A histidine on a loop, at the edge of a largely helical surface rich in glutamates, was the landmark of this site on a PucR family transcriptional regulator from an unclassified Streptomyces. The binder was a nanobody. The structures were computed, and the effect of each replacement was inferred from them, so nothing here was measured.

The target, possibly a single domain of the protein: MRAVEQLGTLAELLAGVPPEVRGVFGARTLGALGDGMLRETLEVFLANNCSWARTAEALHLHVNTVHYRIERVQVLTGRDLSRLDHKLDLYAALRCL

The starting nanobody: EVQLVESGGGQVETGGSLRLSCQASGSTSRLRLMAWFRQRPGKEREFVATIRMRNNSITYGSSVKGRFTISRDNAKSTVYLQMNSLKPEDTAVYYCYAVRLVEPSWGQGTQVTVSS

Predicted structure:
């Protein structure tokens, strides 16, 4: 029996979702975004609390390059990274892979 | 989650060398990058070096390029920073940094002191 009181984080909540359901959610939400430089940039961006400067620093890229890549992510996923709910969808999808 | 433990800091004379290690433990699959940052006395934290796990691309900060070398040991989930030709201005706390999925991790830092 799975202990519900272990559900203190989003990662823990998602671990309780069946693998096939997580897979469908991840694939649908990420859309055409493959596992390349755009996904790398998205993951670092989210990891740095959507800070342009800290993302550019961590990847050692010009901030304009980070902006361009995030714009491409938005096109490929259909998500708007200025919206909290869309950030959460992408964050959760990445943790479902 | 990933925990990072730095080692190899210490005191060394100008012109000397040190090798820092950062061992990642916990869930180390799916690391996106590992990096070194440093904070010199009275200064903001600054970028030192990064290695991207996707393609092993390496980038250095301009102040350390040619003197420092970042490398990795995939079998041990460890990243190294070889620091040669050290100068007093390299005195700093050196921090290991990693991103796994969308989660950042920082080490506690290791002091490097370069004496004249």

Residues are numbered sequentially along each chain, not by an antibody convention. Each variant was built on, and compared with, the best design so far, which I call the template.

Let's talk about R30T, which was predicted to hurt binding. In CDR1, Arg30 had rested against the target's terminal Leu97 and hydrogen-bonded to its backbone. Threonine was presumably too short to do this, though the variant could not be docked reliably.

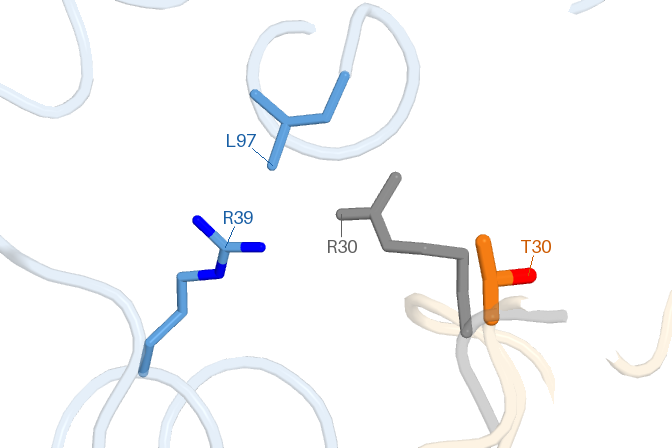
R30T near target Arg39 and Leu97, with the old side chain gray, the new one orange and the target's residues blue. Only one of the repeated predictions is pictured each time, with dashes for its possible hydrogen bonds; only those that persist from model to model count as bonds in the text.

Once T50I was made in CDR2, the modelled interaction was undermined. Thr50 had only grazed target Ala58, and the isoleucine variant had no dependable placement, so the contacts left the loss unexplained.

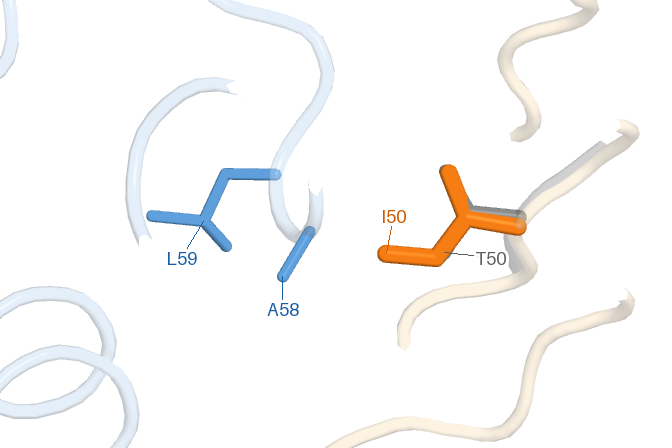
T50I beside target Ala58 and Leu59.

With R52Y/R54K, predicted affinity fell. Both CDR2 arginines had formed salt bridges to target Glu40, while Arg52 also hydrogen-bonded to the backbone of target Leu59 and Arg54 lay against target Gly36 and Met37. Tyrosine gave up a charge and lysine some reach, but the uncertain model could not apportion blame.

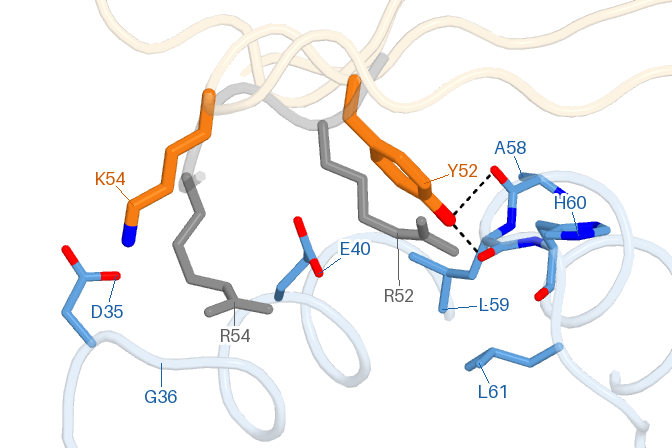
R52Y/R54K among target Gly36, Glu40, Leu59 and His60.

The L33F variant's computed affinity sank far below the template's. Leu33, in CDR1, had just brushed target Val44, Ala58 and Leu59. No trustworthy complex emerged, and I suspect the ring was too bulky for that space.

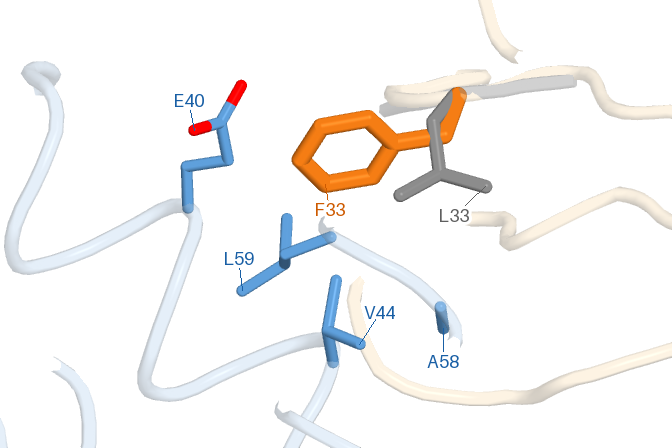
L33F laid onto the earlier design's pose, near target Val44, Ala58 and Leu59.

When R54N was engineered in, the target was predicted to find the nanobody a looser partner. Asparagine could not keep the salt bridge to target Glu40, and the ill-defined complex showed nothing in its place.

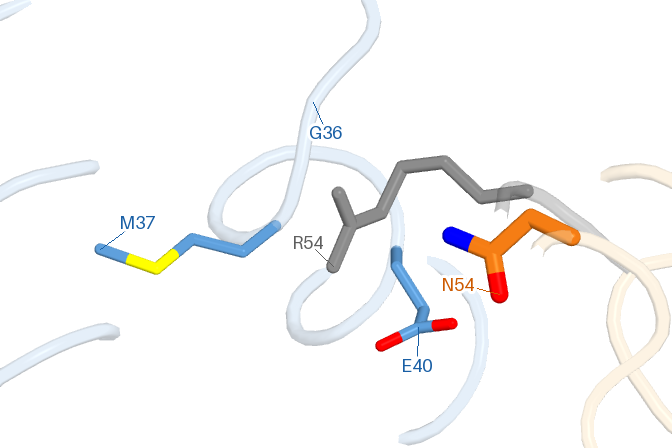
R54N facing target Gly36, Met37 and Glu40.

The model suggested that R32V/R54T enhanced recognition. In CDR1, Arg32 had paired with target Asp35 and Glu43, but close to the like-charged target Arg39. Valine shed the salt bridges and that possible repulsion while still leaning on target Glu40 and Glu43. Thr54 traded the arginine's salt bridge and packing for a hydrogen bond to Glu40, and the binder's Leu33 settled against target Val44. Neither replacement could claim the gain alone, and the pair became the new template.

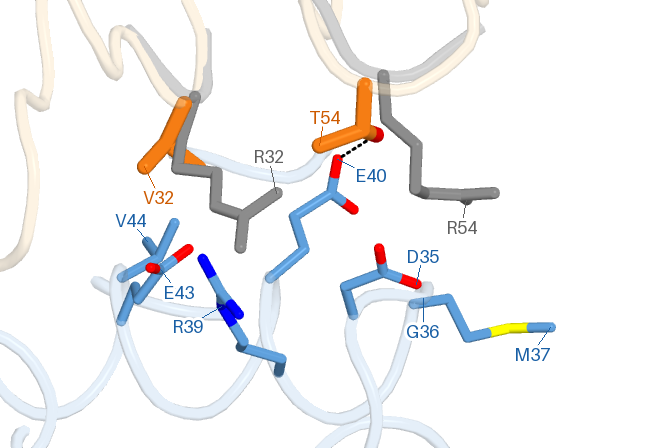
R32V/R54T along target Asp35, Arg39, Glu40 and Glu43.

Next, consider V32Y/P104I, which was predicted to hurt binding badly. Val32 had sat against the target's two glutamates, and Pro104, in CDR3, against target Ala47. Both side chains grew, and with the docking unresolved, this variant alone could not say which mattered.

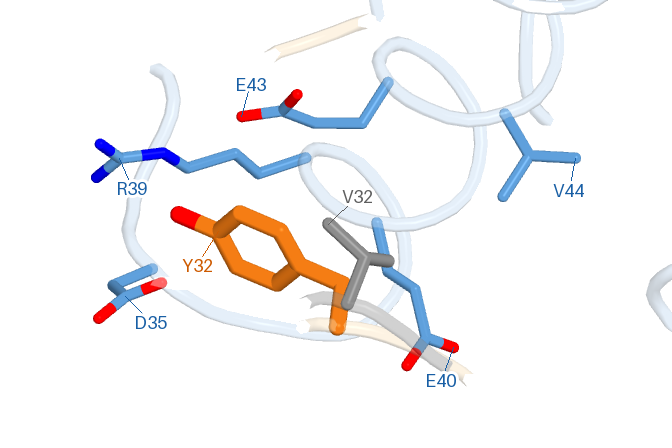
V32Y near target Arg39, Glu40 and Glu43.

Once L33D/L101Q was made, the computed interaction was severely weakened. Leu33 had been touching target Val44, whereas Leu101, in CDR3, only skimmed target Glu43, Leu94 and Arg95. An aspartate beside a valine and near acidic residues seemed the likelier liability, but the two were not separated and no convincing complex formed.

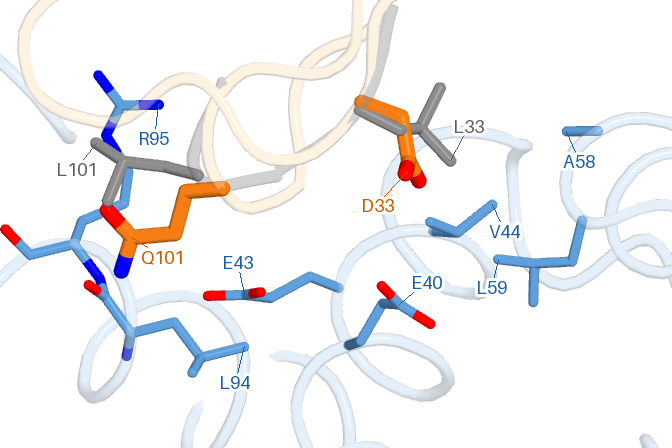
L33D/L101Q laid onto the earlier design's pose, near target Glu40, Val44, Leu94 and Arg95.

With T59M in CDR2, predicted affinity fell steeply. Thr59 had lain against target His60. The methionine variant could not be positioned with any certainty, and that one contact did not explain so large a drop.

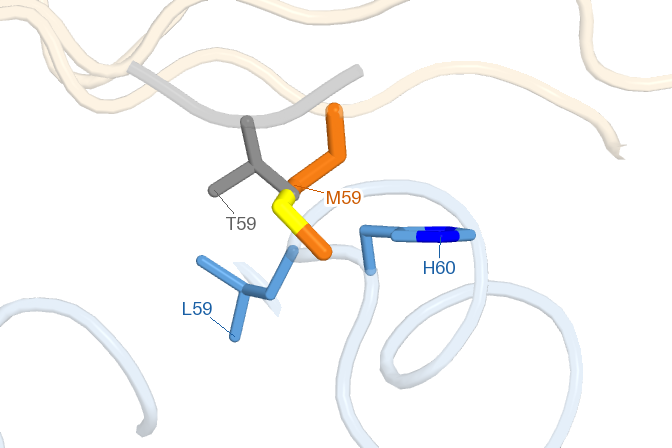
T59M beside target Leu59 and His60.

The T59K/V102L variant's modelled affinity dropped below the template's. Lys59 stayed against target His60 and added a hydrogen bond to its backbone. In CDR3, Leu102 met the same target residues as valine had: Glu43, Leu46, Tyr91, Leu94 and Arg95. Elsewhere, however, Leu33 left target Val44 and Thr54 lost its bond to target Glu40, as though one or both longer side chains had shifted the nanobody.

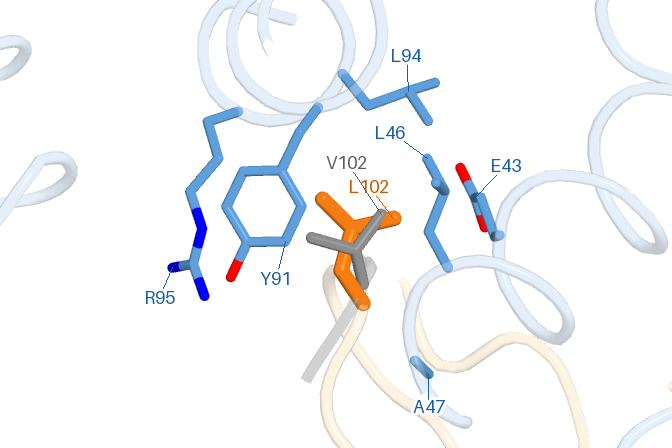
V102L among target Glu43, Leu46, Tyr91, Leu94 and Arg95.

Carrying R30G, the nanobody was expected to be a much looser partner. In this template Arg30, although near target Arg39, hydrogen-bonded to the backbones of target Leu94 and Leu97 and rested on the latter. Glycine, like threonine, left the docking in doubt, suggesting that the arginine's reach helped anchor this edge.

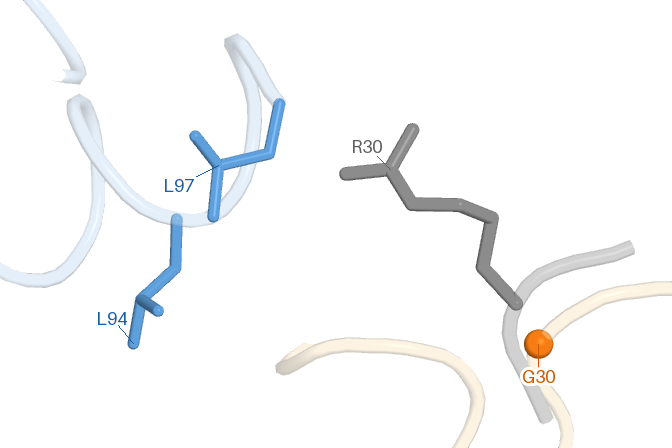
R30G near target Leu94 and Leu97.

The model suggested that Y97T greatly hindered recognition. Tyr97, at the base of CDR3, had hydrogen-bonded to target Asn48. Threonine also carries a hydroxyl, but probably too near the backbone to span the gap, and no stable placement was found.

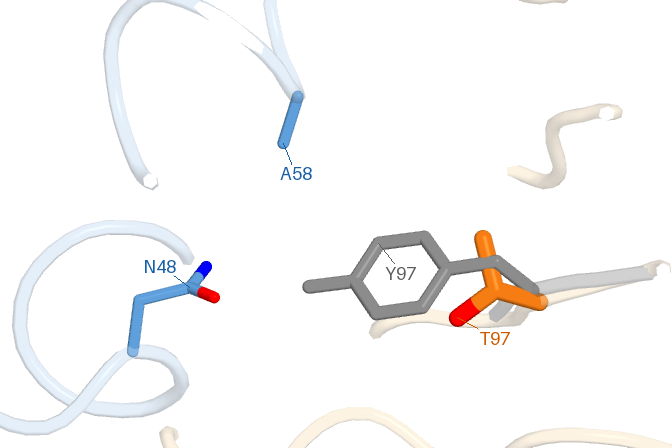
Y97T laid onto the earlier design's pose, near target Asn48 and Ala58.

Now take P104I by itself, which was predicted to help binding. Proline had reached only target Ala47, whereas isoleucine covered Asn48 too, plausibly the source of the gain. The rest of CDR3 adjusted, with Val99 moving from target Ala47 to Val44, and Val102 releasing target Leu94 and Arg95. This became the template, and it pointed to V32Y as the trouble in the earlier pair.

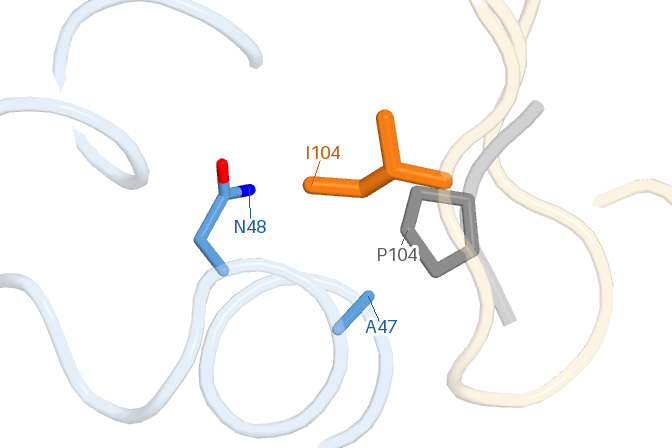
P104I against target Ala47 and Asn48.

Once V32S was made, the modelled interaction was badly undermined. Serine hydrogen-bonded to target Glu43 but gave up valine's packing on both Glu40 and Glu43, and the binder's Val102 regained target Leu94 and Arg95 to no avail. Covering the glutamates' carbon stems was apparently worth more than one polar bond.

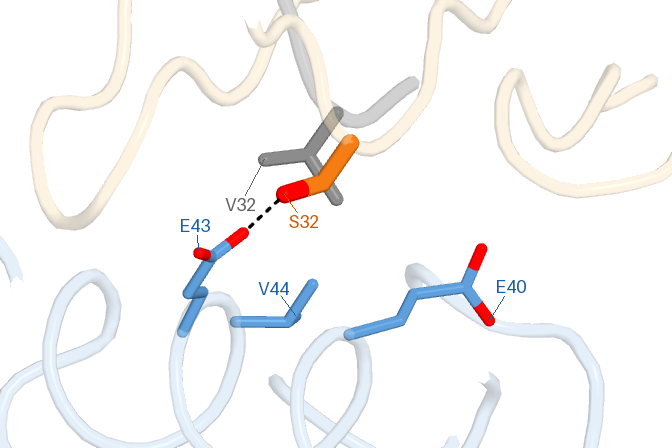
V32S facing target Glu40, Glu43 and Val44.

With I104Y, predicted affinity declined. Tyrosine lay on target Ala47 and Asn48 just as isoleucine had, and the binder's Val102 even recovered target Leu94. The contacts offered no explanation, though a branched aliphatic group may simply have fitted better than a flat ring.

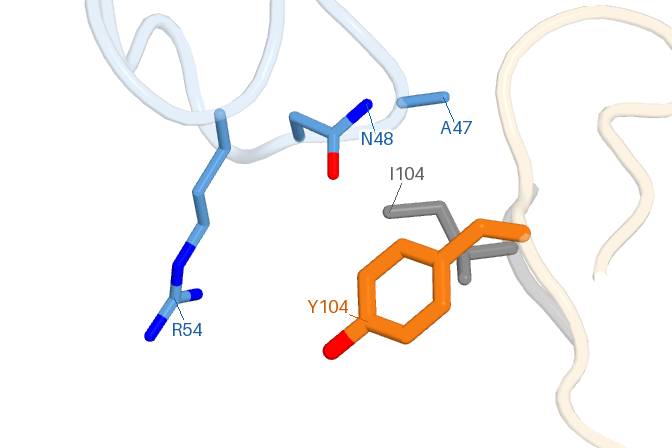
I104Y near target Ala47, Asn48 and Arg54.

The T54Y variant's computed affinity rose above the template's. Threonine's hydrogen bond to target Glu40 gave way to a ring spread over Gly36, Met37 and Glu40. Glycine leaves the backbone exposed and methionine offers a nonpolar surface, so a broad aromatic face probably suited this patch, which the original arginine had also covered. Tyr54 was carried forward.

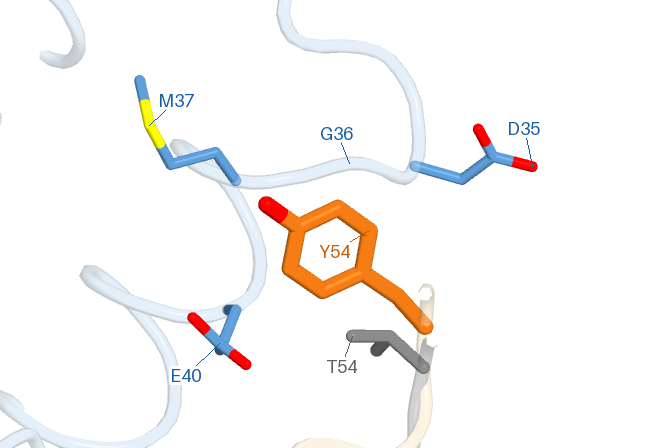
T54Y over target Gly36, Met37 and Glu40.

When T59M was engineered into this newer template, the nanobody was predicted to be an essentially unchanged partner. Methionine lay against target His60 as threonine had, adding nothing, and Thr59 stayed. The earlier steep loss evidently depended on the surrounding sequence, perhaps because Tyr54 and Ile104 now steadied the complex.

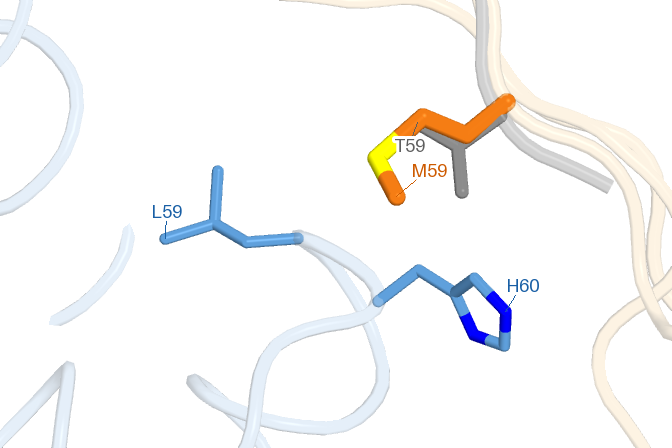
T59M next to target Leu59 and His60.

The best design overall carried R32V/R54Y/P104I. It was predicted to bind far better than the starting nanobody, and its interface was modelled with confidence.

Its sequence: EVQLVESGGGQVETGGSLRLSCQASGSTSRLVLMAWFRQRPGKEREFVATIRMYNNSITYGSSVKGRFTISRDNAKSTVYLQMNSLKPEDTAVYYCYAVRLVEISWGQGTQVTVSS

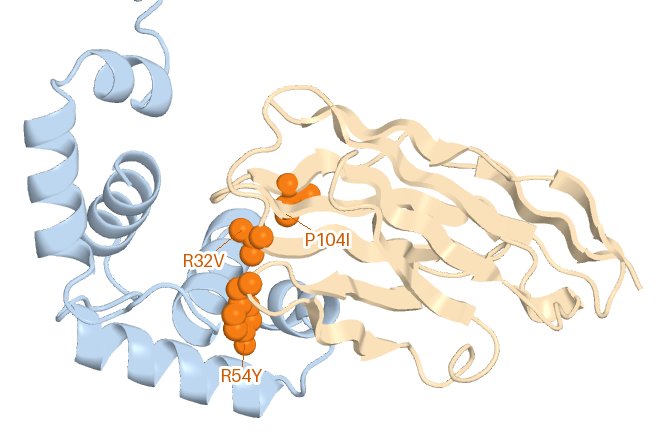
The whole final complex, with the target pale blue, the binder pale orange and the side chains that differ from the start as orange spheres.

Taken together, the predictions favored nonpolar cover for the target's helical face, held by a few long polar side chains. On the binder, that meant a compact valine at 32 against target Glu40 and Glu43, a tyrosine at 54 over target Gly36 and Met37, and an isoleucine at 104 on target Ala47 and Asn48. They also favored keeping Leu33, Arg30 for the backbone near target Leu94 and a final salt bridge to target Glu43, and Tyr97 for target Asn48.

The best model also kept the binder's Arg52 paired with target Glu40, its Glu103 with target Arg95, and its Val102 against target Leu46 and Tyr91, though none was tested alone. Target His60 was held by the binder's Phe47, Thr59 and Tyr60 backbone, and longer side chains at 59 brought no predicted gain.

The predictions argued against shortening the binder's residues 30 or 97, against serine at 32, asparagine at 54 or isoleucine at 50, and against rings at 33, 104 and probably 32. Acidic as much of this surface was, the favored design had two fewer arginines than the start and relied more on close packing.